Target (TetR family transcriptional regulator, C-terminal domain-containing protein, from Bacillales): MLSSQKTSLFRKRMLQILTSTIQKKLDMQGINQGMDKELITQYTASAFVGIVEWWILNNMLHSPQLMAEQAWKLFERNNICC
Starting binder (nanobody, 122 residues): QVQLVESGGGSAQPGGSLRLSCAVSGSSIVPLYMGWFRQAPGKQRELVARIIMLARLTNYADSVKGRFTISRDNGWNTVYLQSNSLKPEDSAVYYCNVFIYDKDDEDDYEYWGQGTQVTVSS

This is the structural model for those sequences.
């Protein structure tokens, strides 16, 4: 089981990279119009990291391919492209 | 034991192409992100490209956008940097950088490659 100290390094690194990447790719038109860009960025990055952390802690029962396919669909729902 | 193997460097003419590869081996590892940094003489090491393995999200330095493409293989252990339209300023040592989770250790680790020289003649 990951300790709270160990998971915090993973979370910090992944969140840093994800937030910077999502900010560059987030489309504020359409479903995101009128929303706070920073809030959507933090929401999406935190959700992805949480899903990966959950997957790791549960012995990675889903294949990496399934995880990537579902994560991509979740990003598309939030107007985060490519 | 985690091993990191780089290949694909060498010399090119301006406008040419090179394909770098970086493979991480180990029976219990999960690559979280992989990519390349480069360092030219007298300069600081800089990010070239990175891919977040499960998200398919990529970052590129502004100086290589549109010319370089990072991708991953179906086995999730290898990434490639397709480096097109090479310029003399792309000459540098390219270092693979990986961040993994190791299931056996229940811990995460960062690794750097030994470096691969890319030289673009003028």
């Amino acid at each position: 089981m990951l300790s709270s100290q160990k998971t915090s390094l993973f979370r910090k690194r992944m969140l840093q990279i994800l937030t910077s990447t999502i900010q560059k790719k987030l489309d504020m038109q359409g479903i995101n119009q009128g929303m706070d860009k920073e809030l959507i960025t933090q929401y999406t990055a935190s959700a992805f990291v949480g899903i990966v952390e959950w997957w790791i802690l549960n012995n990675m029962l889903h294949s990496p391919q399934l995880m990537a396919e579902q994560a991509w669909k979740l990003f598309e729902r939030n107007n985060i492209c490519c | 034991q985690v091993q990191l193997v780089e290949s694909g460097g060498g010399s090119a003419q301006p406008g040419g192409s090179l394909r770098l590869s970086c493979a991480v081996s180990g029976s219990s590892i999960v690559p979280l992100y992989m990519g390349w940094f480069r360092q030219a003489p007298g300069k600081q090491r800089e990010l070239v490209a990175r891919i977040i393995m499960l998200a398919r999200l990529t970052n590129y330095a502004d100086s290589v956008k549109g010319r370089f493409t990072i991708s991953r293989d179906n086995g999730w252990n290898t990434v490639y940097l397709q480096s097109n339209s090479l310029k003399p300023e792309d000459s540098a040592v390219y270092y693979c950088n990986v961040f993994i989770y190791d299931k056996d250790d229940e811990d995460d680790y960062e690794y750097w490659g030994q470096g691969t020289q890319v030289t673009v003649s003028s």

In this document, structures and binding effects alike are inferred by computation, not observed. Residues are numbered sequentially along each chain.

The site is mostly helical and largely greasy. On the target, Phe48, Trp55, Pro64 and Ala68 face the binder's CDR2 and nearby framework, while Phe10, Met14, Ile56 and Met60 lie near CDR1 and CDR3. Basic residues, among them Lys6, Arg13 and Lys25, add positive charge. In the starting binder, Leu54 of CDR2 touches Phe48, Trp55 and Pro64. Phe99 of CDR3 covers Phe10, Arg13 and Met14, and Asp107 and Glu110 form salt bridges with Lys6 and Arg13. The starting binder is the first parent sequence, and each step mutates the parent of the moment.

## Step 1: Leu54, Asn59 and Asp108

Problem: Do Leu54→Lys/Asn59→Tyr in CDR2 and Asp108→Ser in CDR3 disrupt the binder's predicted association with the target?

Solution: Yes, association is predicted to be disrupted, by a large margin, and the parent sequence stays. Parent Leu54 sits against the target's Phe48, Trp55 and Pro64, whereas Asn59 and Asp108 make only marginal contact. The model gives no reliable placement for the variant. A likely factor is the charge that Lys54 would bring to an apolar patch, though the three mutations are not separated.

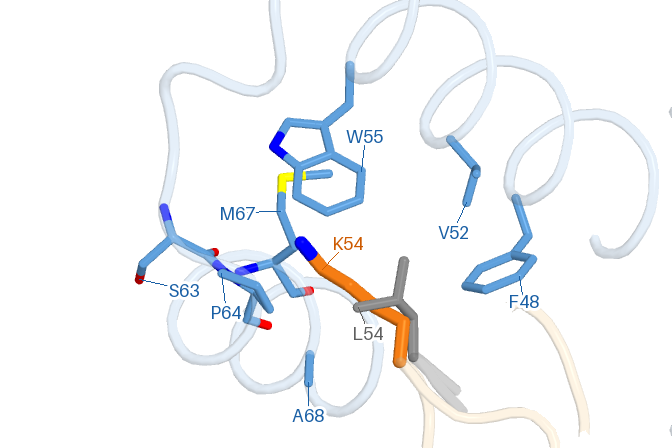
Leu54→Lys laid onto the parent's pose, near target Phe48, Trp55 and Pro64; old side chain gray, new one orange, target residues blue. Throughout, dashed lines are the polar contacts of just the one model drawn; a bond that most other predictions lack is treated as absent in the text.

## Step 2: Val30 and Ala55

Problem: Does the Val30→Tyr/Ala55→Lys variant, changed in CDR1 and CDR2, enhance predicted binding of the binder to the target?

Solution: No, it is predicted to reduce binding, and the parent is kept. Tyr30 keeps Met60 and trades Trp55 for Pro64. Lys55 still touches Phe48 and Phe75, and its side chain hydrogen-bonds to the backbone of target Cys82. Elsewhere, binder Ile52 loses Ile17, Leu57 loses Phe75 and Glu110 stops packing on Arg13. Perhaps the new polar contact does not repay those losses.

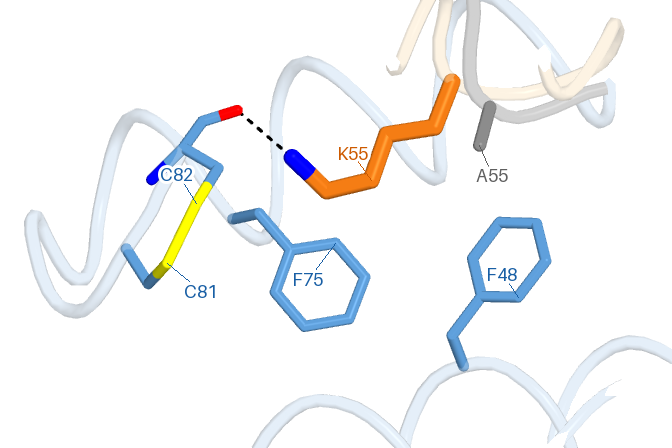
Ala55→Lys beside target Phe48, Phe75 and Cys82.

## Step 3: Leu32, Ala55 and Tyr101

Problem: Is the Leu32→Asn/Ala55→Asp/Tyr101→Ala variant, with one mutation in each CDR, predicted to hold on to the target more tightly?

Solution: Seemingly not; its predicted grip loosens greatly, so the parent stands. In the parent, Leu32 rests on Phe10, Ala55 on Phe48 and Phe75, and Tyr101 on Ile56. No trustworthy pose exists for the variant, so its new contacts cannot be read. The mutations put polarity or charge near aromatic target residues and remove an aromatic ring, which plausibly hurts, but the share of each is unknown.

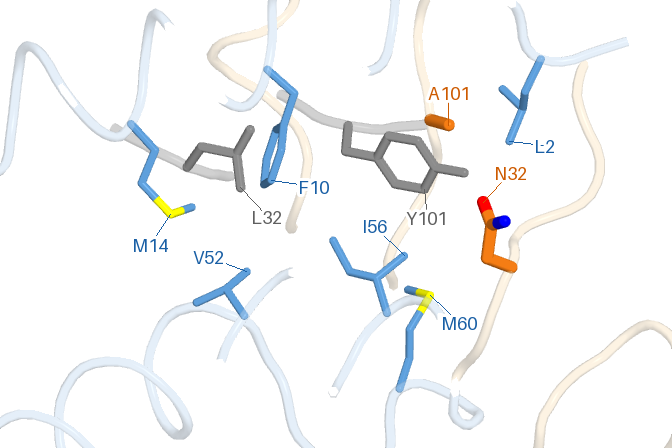
Leu32→Asn and Tyr101→Ala near target Phe10, Met14 and Ile56.

## Step 4: Tyr33 and Lys103

Problem: With respect to the target, would you kindly let me know whether the Tyr33→Trp/Lys103→Tyr variant, changed in CDR1 and CDR3, is predicted to be an improvement on the parent sequence?

Solution: No, a predicted step backward; the parent is retained. Trp33 keeps Met14 and Ile17 and adds Arg13, while Tyr103 stays on Met60 as Lys103 did. Yet binder Phe99 loses Phe10, and Glu110 no longer packs on Arg13. The larger rings may cost more in CDR3 than they add, but the contacts do not settle it.

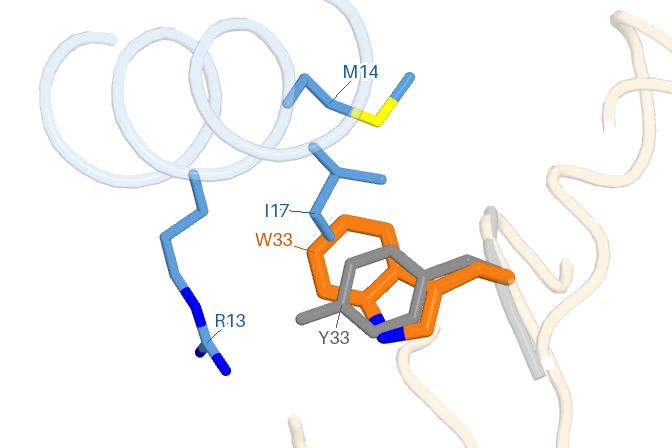
Tyr33→Trp against target Arg13, Met14 and Ile17.

## Step 5: Arg50, Leu54 and Arg56

Problem: Describe how the Arg50→Thr/Leu54→Ile/Arg56→Ala variant, changed throughout CDR2, is predicted to bind the target compared with the parent sequence.

Solution: It is predicted to bind more weakly than the parent, which remains in place. Arg50 gives up Ile17 and Arg56 gives up Trp72; neither replacement finds a steady partner. Ile54 keeps Phe48 but swaps Trp55 and Pro64 for Met67 and Ala71. The two shortened side chains probably leave target surface uncovered, although the effect of Ile54 cannot be isolated.

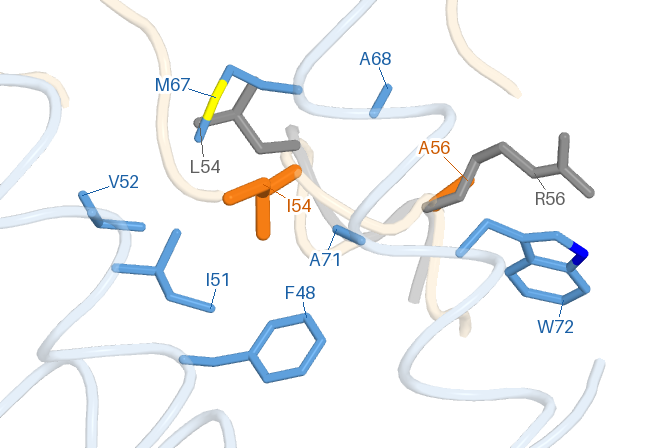
Leu54→Ile and Arg56→Ala near target Phe48, Met67, Ala71 and Trp72.

## Step 6: Leu32 and Phe99

Problem: Do Leu32→Ile in CDR1 and Phe99→Asn in CDR3 disrupt the binder's predicted association with the target?

Solution: Yes, association is predicted to be disrupted, and the parent carries on unchanged. Ile32 keeps Phe10 and gains Met14. Phe99, however, covers Phe10, Arg13 and Met14, while Asn99 only grazes Arg13. The salt bridge to Arg13 passes from Glu110 to Asp108. Losing a large aromatic surface for a small polar one is the likeliest reason.

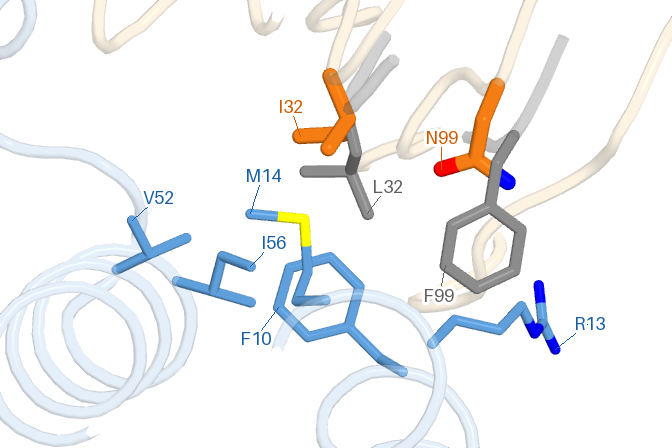
Leu32→Ile and Phe99→Asn near target Phe10, Arg13 and Met14.

## Step 7: Tyr33, Leu54 and Thr58

Problem: Does the Tyr33→Phe/Leu54→Arg/Thr58→Lys variant, changed in CDR1 and CDR2, enhance predicted binding of the binder to the target?

Solution: No, it is predicted to reduce binding sharply, and the parent is untouched. Parent Tyr33 lies on Met14 and Ile17, Leu54 on Phe48, Trp55 and Pro64, and Thr58 just reaches Thr21, Lys25 and Cys82. The variant has no dependable pose. Two added positive charges, one facing greasy residues and one near Lys25, plausibly fit badly here.

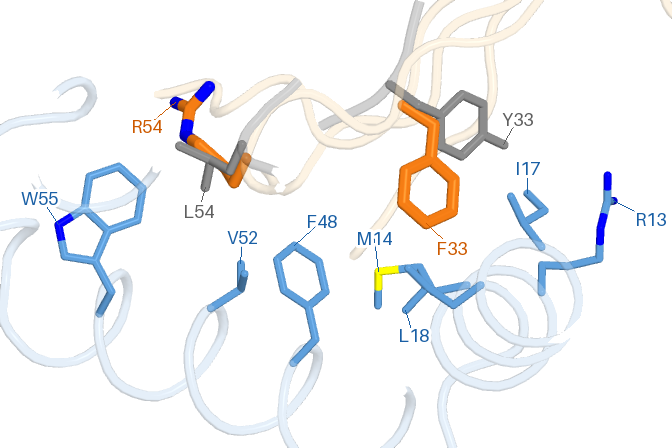
Tyr33→Phe and Leu54→Arg near target Met14, Ile17, Phe48 and Trp55.

## Step 8: Leu54, Ala55 and Arg56

Problem: Is the Leu54→Phe/Ala55→Pro/Arg56→Gly variant, with three neighbouring CDR2 mutations, predicted to hold on to the target more tightly?

Solution: Seemingly yes, and it becomes the new parent sequence. Phe54 keeps Phe48, leaves Trp55 and Pro64, and reaches Ile51, Val52, Met67, Ala68 and Ala71. Pro55 keeps Phe48 but drops Phe75, and Gly56 gives up Arg56's contact with Trp72. Binder Tyr33 also gains a hydrogen bond to Arg13. The broad apolar contact of Phe54 is a reasonable explanation, but the three mutations arrive together and share the credit.

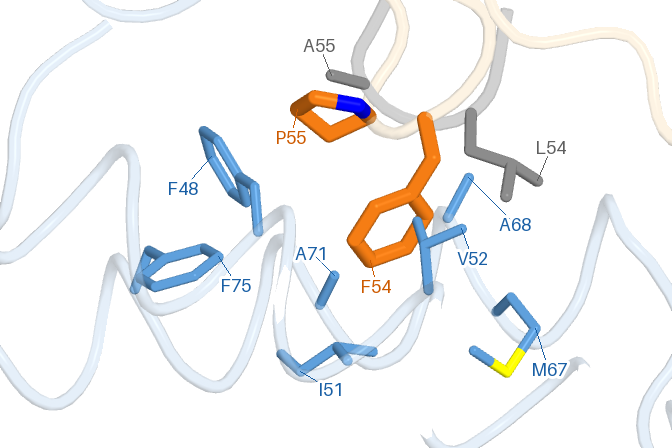
Leu54→Phe and Ala55→Pro among target Phe48, Ile51, Val52, Met67 and Ala71.

## Step 9: Leu32, Phe54 and Asn59

Problem: With respect to the target, would you kindly let me know whether the Leu32→Phe/Phe54→Pro/Asn59→Ser variant, changed in CDR1 and CDR2, is predicted to be an improvement on the parent sequence?

Solution: No, a predicted step backward; the parent keeps Phe54. Phe32 holds Phe10 and Met14 and adds Val52 and Ile56. Pro54 retains only Phe48 and Ala68 of Phe54's six partners. Residue 59 is marginal before and after, and Tyr33 loses its hydrogen bond to Arg13. The smaller surface of Pro54 may outweigh the gains of Phe32.

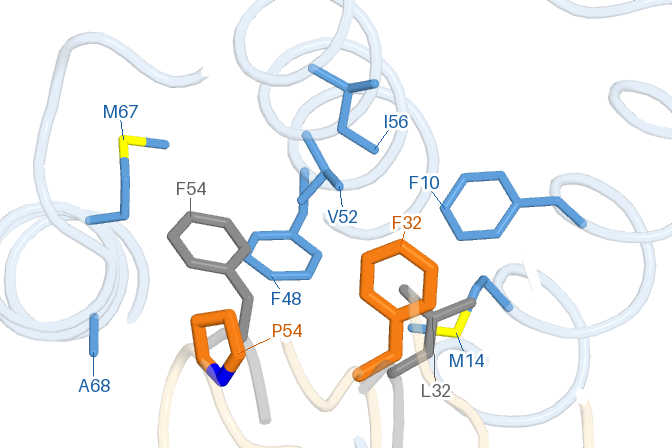
Leu32→Phe and Phe54→Pro near target Phe10, Ile56, Phe48 and Met67.

## Step 10: Val30, Ile52 and Thr58

Problem: Describe how the Val30→Phe/Ile52→Asn/Thr58→Asp variant, changed in CDR1 and CDR2, is predicted to bind the target compared with the parent sequence.

Solution: It is predicted to bind far more weakly than the parent, which stays. Phe30 keeps Met60 and exchanges Ile56 for Trp55 and Pro64. Ile52, which packs on Ile17, Leu18 and Thr21, becomes an Asn that only brushes Leu18. Residue 58 loses its backbone hydrogen bond to Lys25. Polar Asn52 among apolar neighbours is a probable contributor, not a proven one.

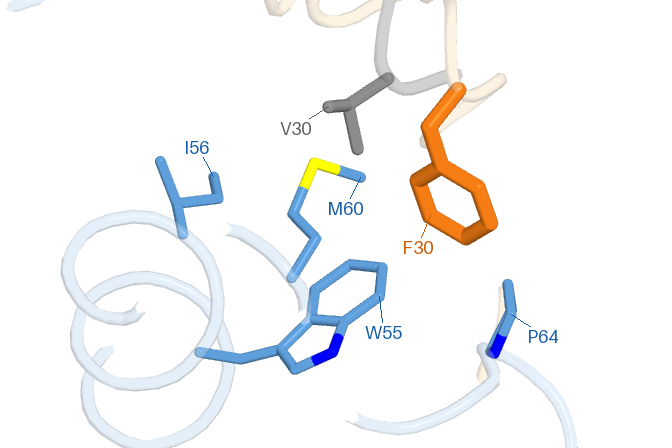
Val30→Phe near target Trp55, Ile56, Met60 and Pro64.

## Step 11: Pro55 and Phe99

Problem: Do Pro55→Ser in CDR2 and Phe99→Leu in CDR3 disrupt the binder's predicted association with the target?

Solution: Yes, association is predicted to be strongly disrupted, and the parent is not replaced. Pro55 touches Phe48, and Phe99 covers Arg13 and Met14. With no reliable pose for the variant, the contacts cannot explain the size of the drop. Both mutations reduce apolar surface, which may matter.

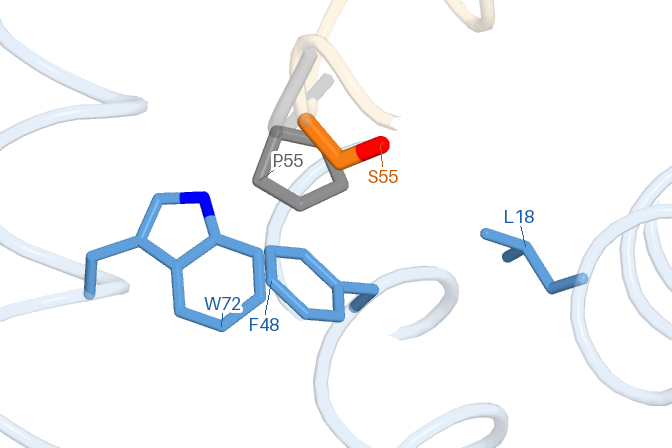
Pro55→Ser near target Leu18, Phe48 and Trp72.

## Step 12: Val30, Pro55 and Glu110

Problem: Does the Val30→Leu/Pro55→Leu/Glu110→Met variant, with one mutation in each CDR, enhance predicted binding of the binder to the target?

Solution: No, it is predicted to reduce binding, and the parent holds its place. Leu30 swaps Ile56 for Trp55 while keeping Met60, and Leu55 stays on Phe48. Met110 cannot form the salt bridge that Glu110 makes with Arg13. The whole pose shifts, and Tyr33 loses its hydrogen bond to Arg13. The lost charge pairing is a plausible cause, though the shift blurs the picture.

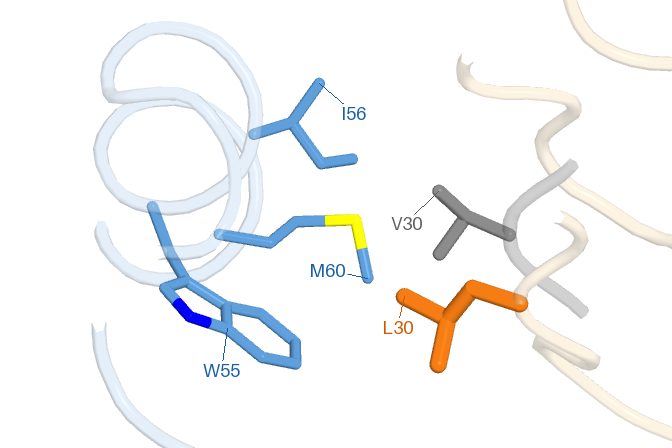
Val30→Leu near target Trp55, Ile56 and Met60.

## Step 13: Ile29, Phe54 and Asp107

Problem: Is the Ile29→Phe/Phe54→Pro/Asp107→Glu variant, with one mutation in each CDR, predicted to hold on to the target more tightly?

Solution: Seemingly not; its predicted grip loosens greatly, and the parent is preserved. Residue 29 has no steady target contact in either form. Pro54 keeps only Phe48, and Glu107 loses the contact Asp107 makes with Lys6. The loss of Phe54's broad aromatic surface is the likeliest reason, with residue 107 a possible partner in the decline.

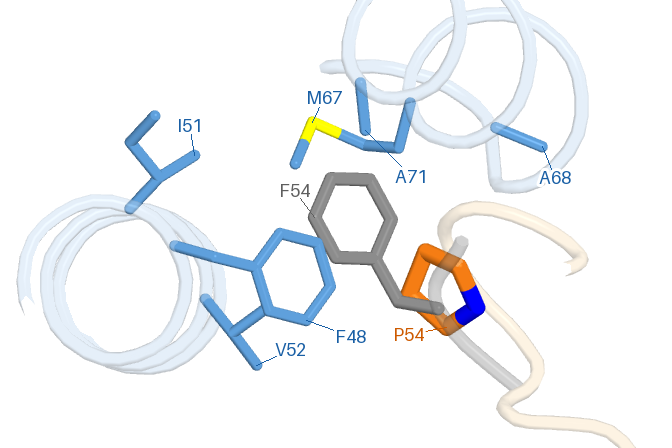
Phe54→Pro among target Phe48, Ile51, Val52, Met67 and Ala71.

## Step 14: Met53, Pro55 and Gly56

Problem: With respect to the target, would you kindly let me know whether the Met53→Ile/Pro55→Ala/Gly56→Arg variant, changed only in CDR2, is predicted to be an improvement on the parent sequence?

Solution: No, a predicted step backward; the parent remains. Residue 53 has no steady contact in either form. Ala55 regains Phe75 and Arg56 regains Trp72, yet unmutated Phe54 loses Ile51, Val52 and Met67 while picking up Trp55 and Pro64. Perhaps Phe54 sits best when Pro55 and Gly56 flank it, though Ile53 may also play a part.

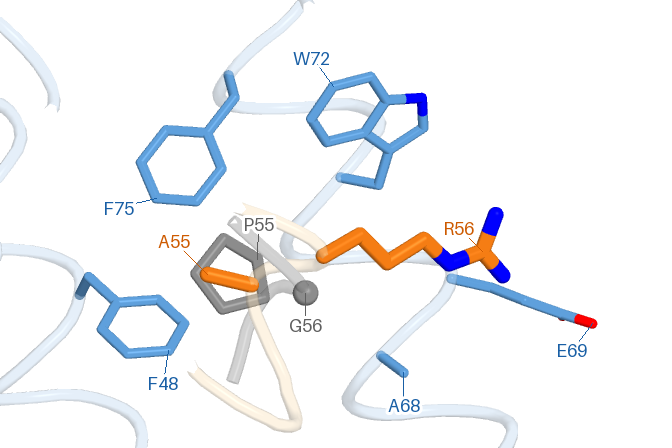
Pro55→Ala and Gly56→Arg near target Phe48, Trp72 and Phe75.

## Step 15: Leu32, Phe99 and Glu110

Problem: Describe how the Leu32→Asp/Phe99→Glu/Glu110→Trp variant, changed in CDR1 and CDR3, is predicted to bind the target compared with the parent sequence.

Solution: It is predicted to bind far more weakly than the parent, which goes forward unaltered. Leu32 packs on Phe10 and Met14, Phe99 on Arg13 and Met14, and Glu110 pairs with Arg13. The variant has no confident placement. Acidic side chains facing Phe10 and Met14 are probably unwelcome, even with Arg13 close by.

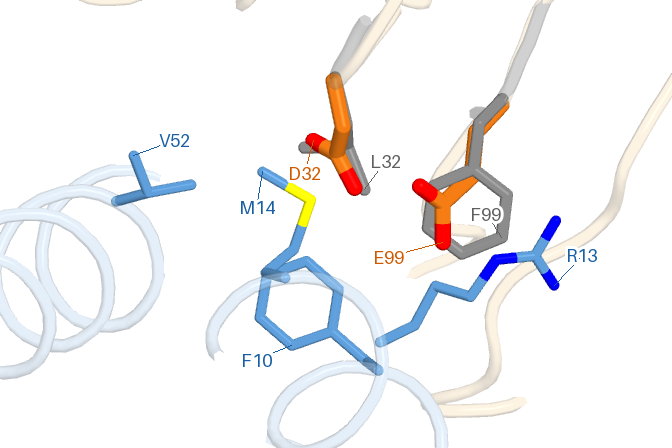
Leu32→Asp and Phe99→Glu laid onto the parent's pose, near target Phe10, Arg13 and Met14.

## Step 16: Lys103 and Asp108

Problem: Do Lys103→Met and Asp108→Ala, both in CDR3, disrupt the binder's predicted association with the target?

Solution: No, association is predicted to be promoted, and this variant becomes the parent sequence. Met103 keeps Met60 and adds Ile56. Ala108 only grazes Phe10, giving up Leu9 and the side-chain hydrogen bond of Asp108 to the backbone of Phe10. An apolar Met beside Ile56 and Met60 plausibly helps, but the two mutations are not tested apart.

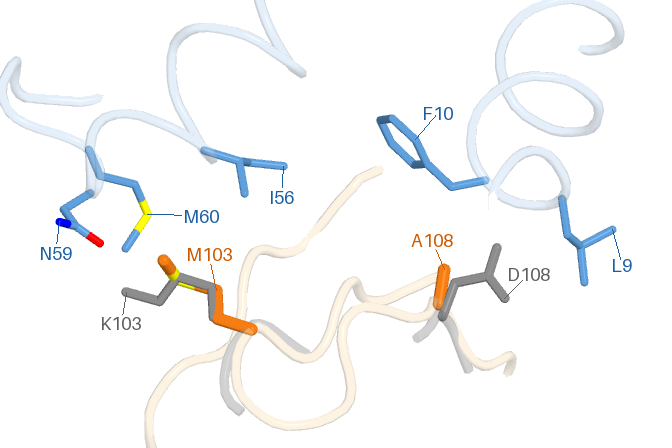
Lys103→Met and Asp108→Ala near target Phe10, Ile56 and Met60.

## Step 17: Leu57 and Ala108

Problem: Does the Leu57→Glu/Ala108→Pro variant, changed in CDR2 and CDR3, enhance predicted binding of the binder to the target?

Solution: No, it is predicted to reduce binding greatly, and the parent stays. Leu57 packs on Thr21, Lys25 and Trp72, while Ala108 barely meets Phe10. No dependable pose is available. Glu57 might have paired with Lys25, but losing Leu's apolar surface may cost more; Pro108 could also contribute.

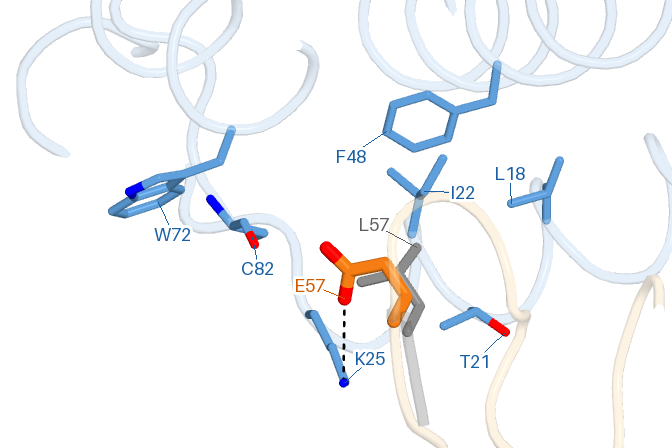
Leu57→Glu near target Thr21, Lys25 and Trp72.

## The resulting design

The overall best is the parent left standing after step 17, the variant made in step 16. It is predicted to bind far better than the starting binder, with moderate confidence in its interface.

Final binder: QVQLVESGGGSAQPGGSLRLSCAVSGSSIVPLYMGWFRQAPGKQRELVARIIMFPGLTNYADSVKGRFTISRDNGWNTVYLQSNSLKPEDSAVYYCNVFIYDMDDEDAYEYWGQGTQVTVSS

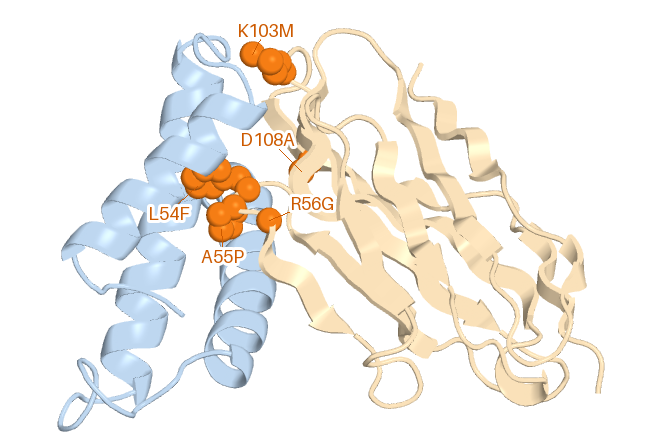
The whole final complex, target pale blue and binder pale orange, with the side chains that differ from the start as orange spheres.

## What this target wants from a binder

The predictions favor an apolar binder surface with a few polar contacts at its edge. Position 54 carries much of the interface and favors Phe, which reaches Phe48, Ile51, Val52, Met67, Ala68 and Ala71. Lys, Arg, Ile and Pro there all appear in weaker variants. Pro55 and Gly56 accompany Phe54 in the best design, and no other pairing tried does better.

Leu32, Ile52, Leu57 and Phe99 are best kept apolar, since every variant with a polar or charged residue at one of them falls behind. Bulk alone is no remedy: Tyr, Phe and Leu at position 30 all come with losses, as does Trp at position 33. Position 103 favors Met over Lys, while Tyr there accompanies a decline.

Charge needs more caution. Removing Glu110 coincides with weaker predicted binding, yet the final model shows neither of the starting salt bridges, so they do not look like the main anchor. Because mutations always came in groups, each of these preferences is a lead to test singly, not a settled rule.